# Editing a nanobody against Aeromonas THEM4

The target is the acyl-coenzyme A thioesterase THEM4 from Aeromonas, possibly a single domain of it: MISHARCMVCGIHNPDSLGIRFYQGEEGATEGLFIADERHQGYSDILHGGMTSTLLDAVMTHALLQRGIRGLTAELTVRFIAPIDIGSKVALSARIVDQRRGIYRLNAVASVGGIIVAKASAKFIKPKANDSAVAP

The starting binder is a nanobody (VHH): EVQLVESGGGLVQPGGSLRLSCAASGFPFDYYSFSWVRQAPGKGLEWIGRISGKGSTKYNPSLQSLVTISRDNSKNTLYLQMNSLRAEDTATYYCARGDLLTGEMAYWGQGTTVTVSS

Co-folded model of the target and the binder:
Amino acid sequence: MISHARCMVCGIHNPDSLGIRFYQGEEGATEGLFIADERHQGYSDILHGGMTSTLLDAVMTHALLQRGIRGLTAELTVRFIAPIDIGSKVALSARIVDQRRGIYRLNAVASVGGIIVAKASAKFIKPKANDSAVAP
Amino acid sequence: EVQLVESGGGLVQPGGSLRLSCAASGFPFDYYSFSWVRQAPGKGLEWIGRISGKGSTKYNPSLQSLVTISRDNSKNTLYLQMNSLRAEDTATYYCARGDLLTGEMAYWGQGTTVTVSS
């Protein structure tokens, strides 16, 4: 299985990890909580947009991991709706919205005080054994 | 476990006022927005308003002069202040937390009943 032990978002063996724990919410949602820290700012007092994207990808990845699915991000689209101020208490939520054999589509949101500040959609692909079998 | 428990309902005379409470537990309260919703006997659900984690409010235009929604994040409690109550305000009142992804009311309390009668 692909290990997440050194993940920059959740890995317990990565000393620079954010240490975020993801948990199951209602109706198949995966949720996580994050407090925006100045160490991850882009413009002064605003969370870096790349960090927002990383958090959204991570909550979607964990929606799959909680179901025993080891998927790789094939496509990630992020819509930034409002800046996230440093100090904000950010809630992340993700759900699988479609799955076909080995292909998973997910949606995620980041919210502050219940107001959506960013949205993501993604396609994840479960790796197949011997994907290179036709190459030798 | 997400829990929402309403209280403060009861019998009140027309023209009176009442404050309802909603105690929340099992989740970090200040990360979320909440709505108040009511259902009169034999009627559908009527949205009253919502309040964000930072205290910003929005109300049903038909009710906004009669109600005030507030929250106390240190006590994990929502409030609904109702004034100038009339018989048509007789209903079961619910607090609810929306689903972050869809916005649909996904977590509900059991409700508290308000009866406005002489």

The site consists mostly of target strands, where hydrophobic residues such as L33, V109 and I115 lie among the charged E26, E31, K89 and R95. A short target loop adds G113 and G114. All three of the nanobody's binding loops, CDR1, CDR2 and CDR3, reach this surface. Numbering is sequential along each chain and follows no antibody scheme.

Every structure and change in binding described here is computed, not measured. Each step makes one edit to the baseline, the best design so far.

## CDR3 and CDR1 on the target's strands

Step 1 changes G to Q at position 103 in CDR3, and the design ranks better. Glycine has no lasting contact, whereas glutamine reaches target I116. Elsewhere, binder L100 gains contact with target A91, and binder Y107 loses a hydrogen bond to the backbone of target E26. The added packing probably outweighs that loss, and Q103 joins the baseline.

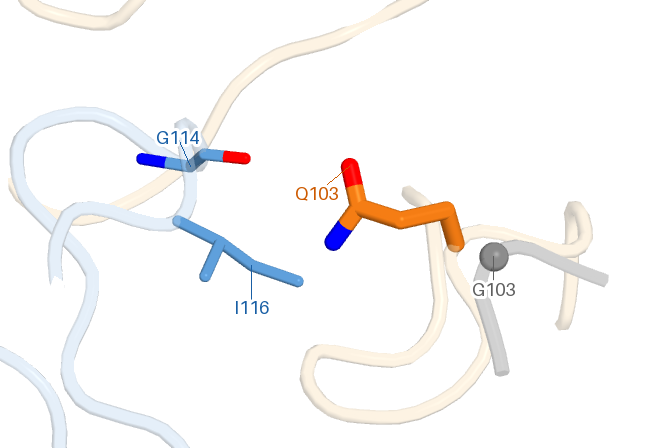
G to Q at position 103 near target G114 and I116, with the old side chain gray, the new one orange and target residues blue. Throughout, dashed lines are the polar contacts of just the one model drawn; some don't hold up in repeat predictions, and the text doesn't count them.

Step 2, D to Q at position 30 in CDR1, ranks far worse. The aspartate forms a salt bridge with target K89, and the variant cannot be placed reliably. Glutamine is polar but uncharged, which suggests that the negative charge matters here. D30 stays.

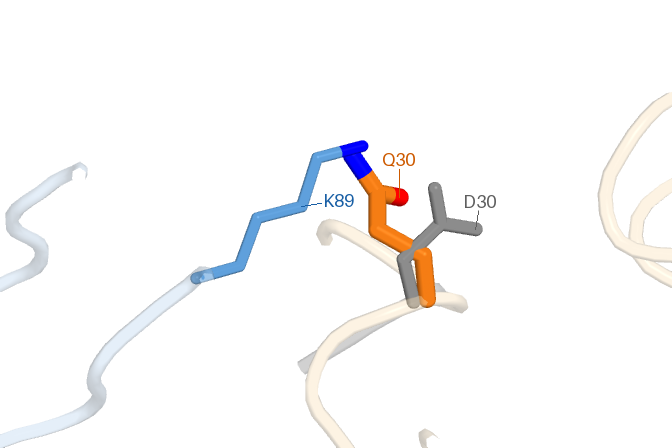
D to Q at position 30, laid onto the baseline pose, with target K89.

In step 3, D to G at position 99 in CDR3 is predicted to weaken binding greatly. D99 pairs with the positive charge of target R95, and without it no convincing complex emerges. Glycine removes the charge and may also loosen the loop, so the edit is dropped.

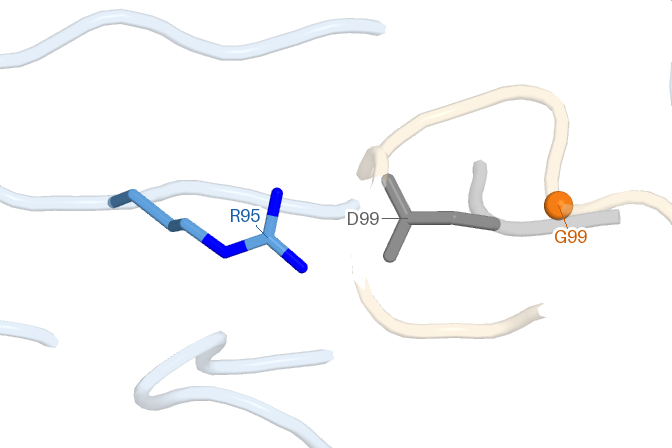
D to G at position 99, laid onto the baseline pose, with target R95.

Step 4 changes L to A at position 101 in CDR3 and is computed to be strongly unfavorable. The leucine lies across target S93, A94, R95, A108 and V109, while the variant's placement is uncertain. Alanine's lone methyl group is probably too small to cover this patch. The baseline keeps L101.

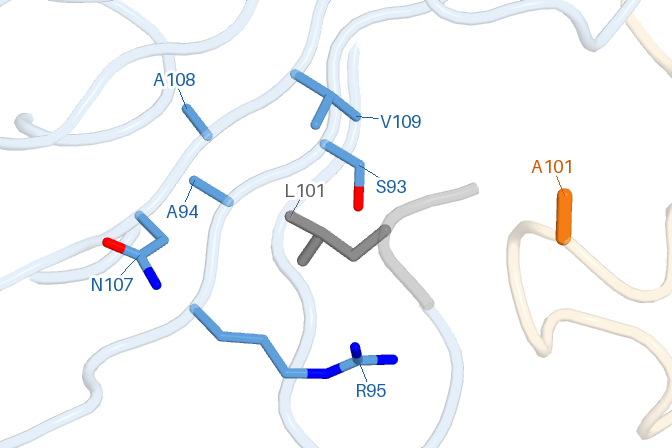
L to A at position 101, laid onto the baseline pose, with target S93, A94, R95, N107, A108 and V109.

With Q to H at position 103, step 5 ranks far worse. Glutamine rests against target I116, but histidine yields no dependable structure to compare. A rigid ring may not fit a space that accepts glycine or a flexible glutamine. Q103 remains.

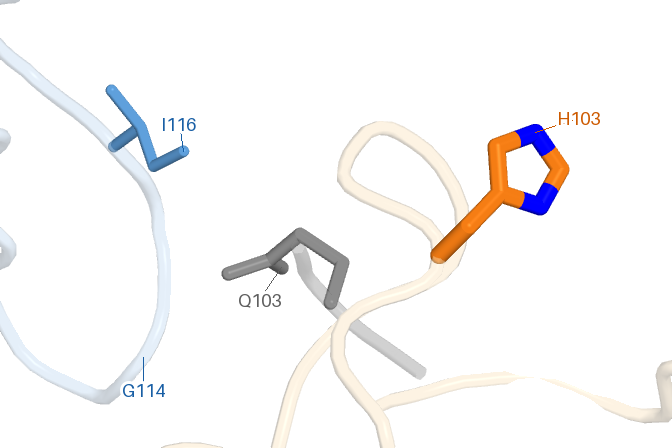
Q to H at position 103, with target G114 and I116.

Step 6 changes Y to W at position 31 in CDR1, and the modelled interaction gets weaker. Tyrosine covers target L33, K89, V90 and A91, and its backbone hydrogen-bonds to that of target G114. Tryptophan picks up target F34 and I35 but loses A91 and the backbone bond. The larger ring seems to seat the loop less well, so Y31 stays.

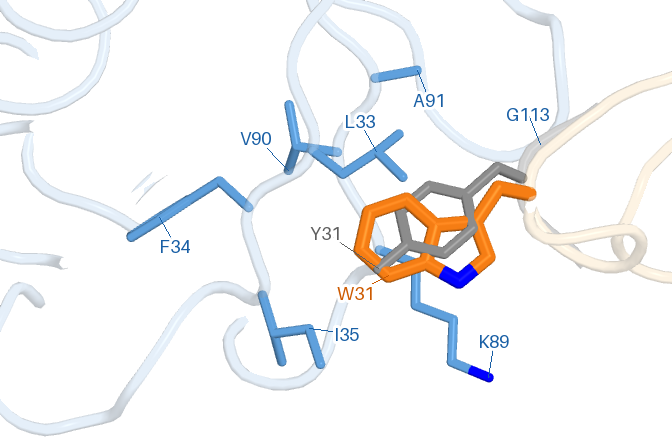
Y to W at position 31, with target L33, F34, I35, K89, V90, A91 and G113.

## In and around the contact with the target's glycine loop

Step 7, K to Y at position 54 in CDR2, ranks about the same. Lysine only grazes target D85, S88 and V112, whereas tyrosine settles against V112 and G113. The closer contact brings no computed benefit, and the baseline keeps K54.

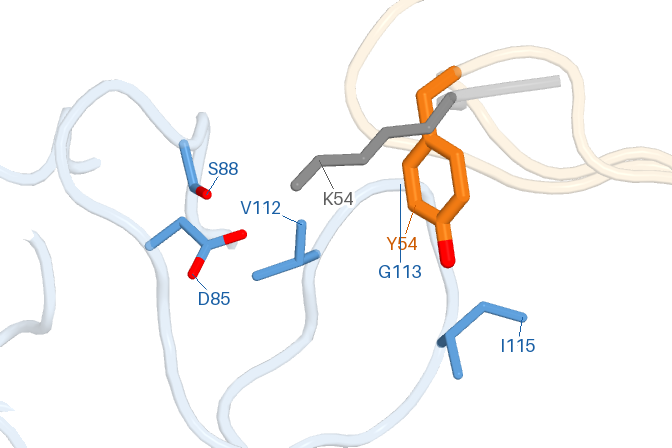
K to Y at position 54, with target D85, S88, V112, G113 and I115.

In step 8, S to A at position 33 in CDR1 is predicted to strengthen binding. Both residues touch target G114 and form a backbone hydrogen bond with target G113. The new contact is elsewhere, a hydrogen bond from binder K54 to target S88. Removing a hydroxyl may make this spot easier to bury, though the contacts do not establish that. A33 is carried forward.

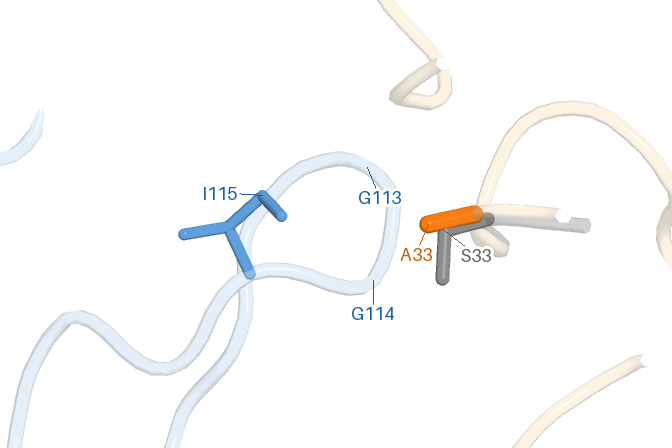
S to A at position 33, with target G113, G114 and I115.

Step 9 changes G to H at position 98 in CDR3 and is computed to be favorable. Neither residue touches the target consistently. Binder R50 and Q103, however, gain hydrogen bonds to the backbone of target G114, while those from binder A33, K54 and Y107 to target G113, S88 and E26, respectively, disappear. Histidine may act indirectly by reshaping or stiffening CDR3. H98 enters the baseline.

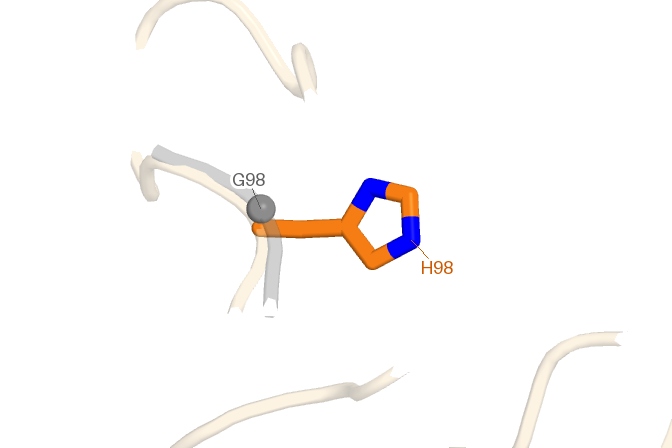
G to H at position 98, with no target residue close enough to be drawn.

Step 10, K to L at position 54, leaves predicted binding essentially unchanged. In this baseline the lysine lies against target V112. Leucine merely brushes V112 and G113, and binder R50 loses its bond to target G114. With charged, aromatic and aliphatic residues faring alike, position 54 looks tolerant. K54 stays.

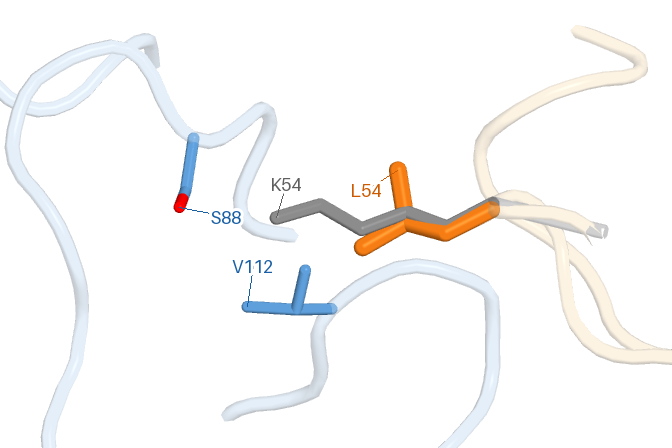
K to L at position 54, with target S88 and V112.

## The target's glutamates and the CDR2 contacts

Step 11 changes Y to E at position 107 in CDR3, and the modelled interaction gets much weaker. Tyrosine leans on target E26. Glutamate still touches that residue but brings a negative charge close to another, so repulsion is a likely cause. The edit is set aside.

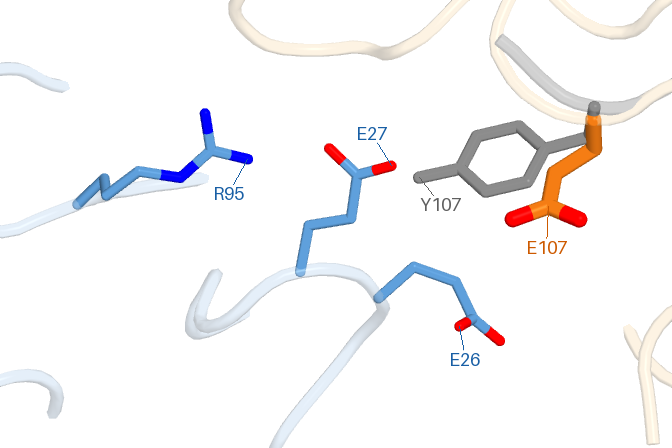
Y to E at position 107, with target E26, E27 and R95.

In step 12, R to Q at position 50 in CDR2 is computed to be roughly neutral. Arginine donates a hydrogen bond to the backbone of target G114, while glutamine makes no persistent contact. That bond apparently adds little, perhaps because water can replace it. The baseline retains R50.

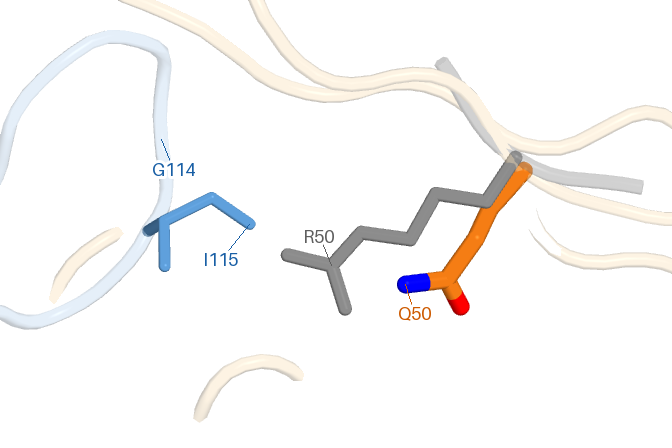
R to Q at position 50, with target G114 and I115.

Step 13, G to H at position 53 in CDR2, ranks far worse. The glycine's backbone hydrogen-bonds to that of target G113, and the variant finds no well-defined placement. Such a close approach may leave no room for a ring, or may need a backbone shape that favors glycine. G53 stays.

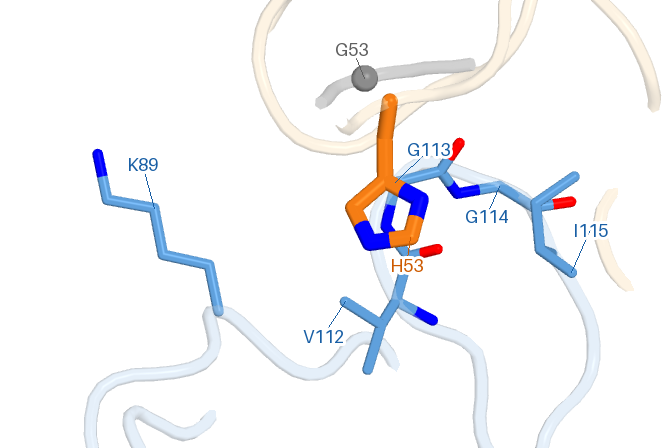
G to H at position 53, laid onto the baseline pose, with target K89, V112, G113, G114 and I115.

Step 14 changes Y to Q at position 32 in CDR1 and is predicted to weaken binding sharply. Tyrosine hydrogen-bonds to target E31, but the variant's contacts are too uncertain to read. Glutamine can form hydrogen bonds too, so the missing feature may be the ring's reach or its support of the loop. Y32 is kept.

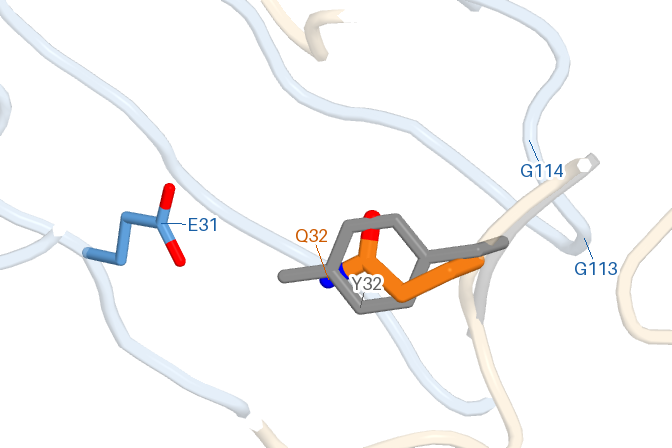
Y to Q at position 32, with target E31, G113 and G114.

With S to D at position 52 in CDR2, step 15 ranks about level with the baseline. Both side chains sit against target I115, suggesting that a small polar residue suffices, charged or not. S52 remains.

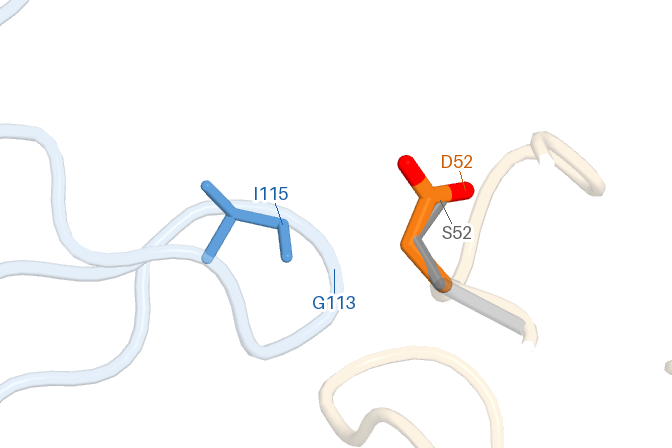
S to D at position 52, with target G113 and I115.

Step 16, Y to D at position 107, is computed to be strongly unfavorable. Tyrosine's contact with target E26 gives way to a complex that cannot be modelled with confidence. Like glutamate, aspartate removes the ring and adds an acid near an acid, and these steps cannot separate the two effects. Y107 stays.

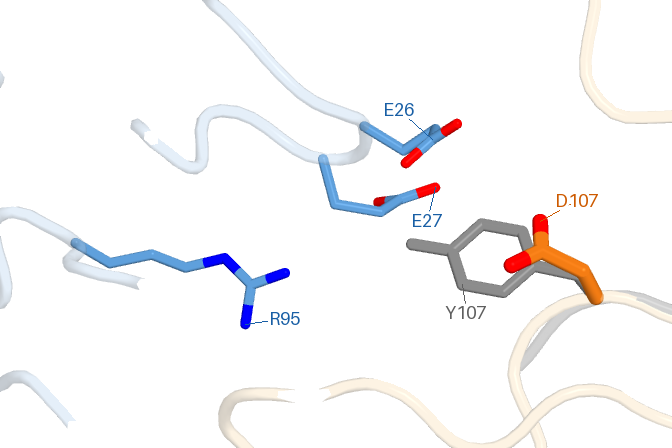
Y to D at position 107, laid onto the baseline pose, with target E26, E27 and R95.

Step 17 changes S to I at position 52 and ranks worse. Isoleucine preserves the contact with target I115, but binder R50 loses its bond to target G114. That loss has little effect in steps 10 and 12, so isoleucine's branched, nonpolar bulk is a likelier explanation. The edit is dropped.

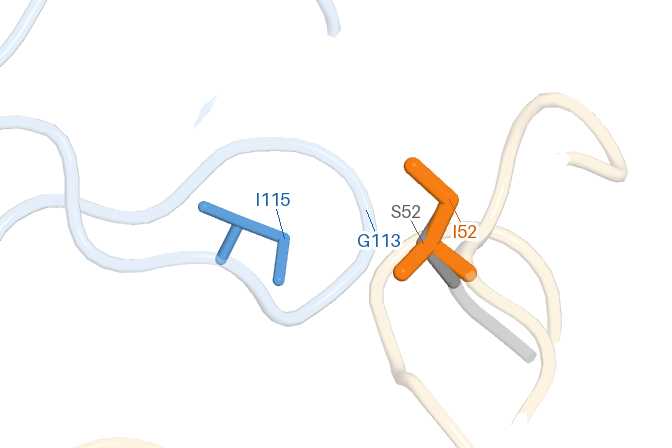
S to I at position 52, with target G113 and I115.

## CDR3 over the target's sheet

In step 18, L to Y at position 100 makes the modelled interaction much weaker. Leucine fits against target A91 and S93, whereas the tyrosine variant has no trustworthy arrangement on the target. Its longer, rigid side chain may crowd the strand. The baseline keeps L100.

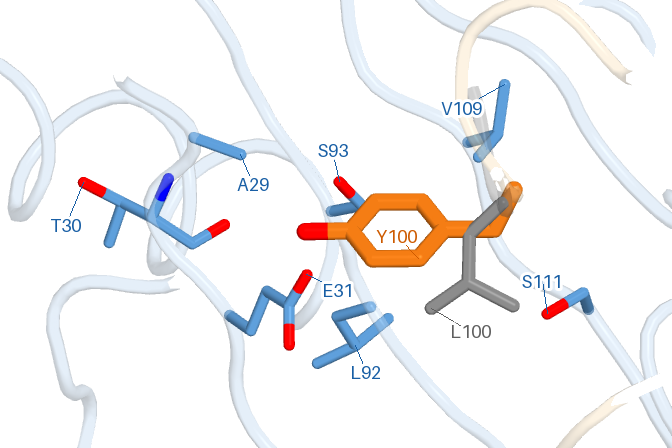
L to Y at position 100, laid onto the baseline pose, with target A29, T30, E31, L92, S93, V109 and S111.

## The whole interface

The best design is the baseline set in step 9, combining G to Q at position 103, S to A at position 33 and G to H at position 98. It ranks far better than the start, and its predicted interface is moderately confident.

Its sequence is: EVQLVESGGGLVQPGGSLRLSCAASGFPFDYYAFSWVRQAPGKGLEWIGRISGKGSTKYNPSLQSLVTISRDNSKNTLYLQMNSLRAEDTATYYCARHDLLTQEMAYWGQGTTVTVSS

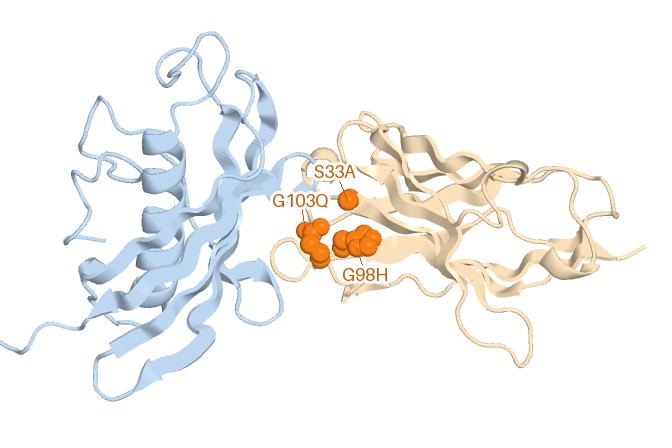
The final complex, with the target pale blue, the binder pale orange and side chains that differ from the start as orange spheres.

The predictions favor a binder that complements the target's charges, with aspartates at positions 30 and 99 facing target K89 and R95. Binder R97 also pairs with target E26, though no step tests it. Across the strands, they favor leucines at binder positions 100 and 101 and tyrosines at 31, 32 and 107. Near the target's glycine loop, they prefer small binder residues, namely A33, G53 and serine or aspartate at 52, with a flexible Q103 reaching target I116. Binder H98 appears to help indirectly, while positions 50 and 54 tolerate the replacements tried.

The predictions argue against removing either aspartate's charge, shortening L101, replacing Y32 with glutamine or placing an acid at 107. They also disfavor the bulkier residues tried at binder positions 31, 52, 53, 100 and 103, where a matching shape seems to count for more than added size.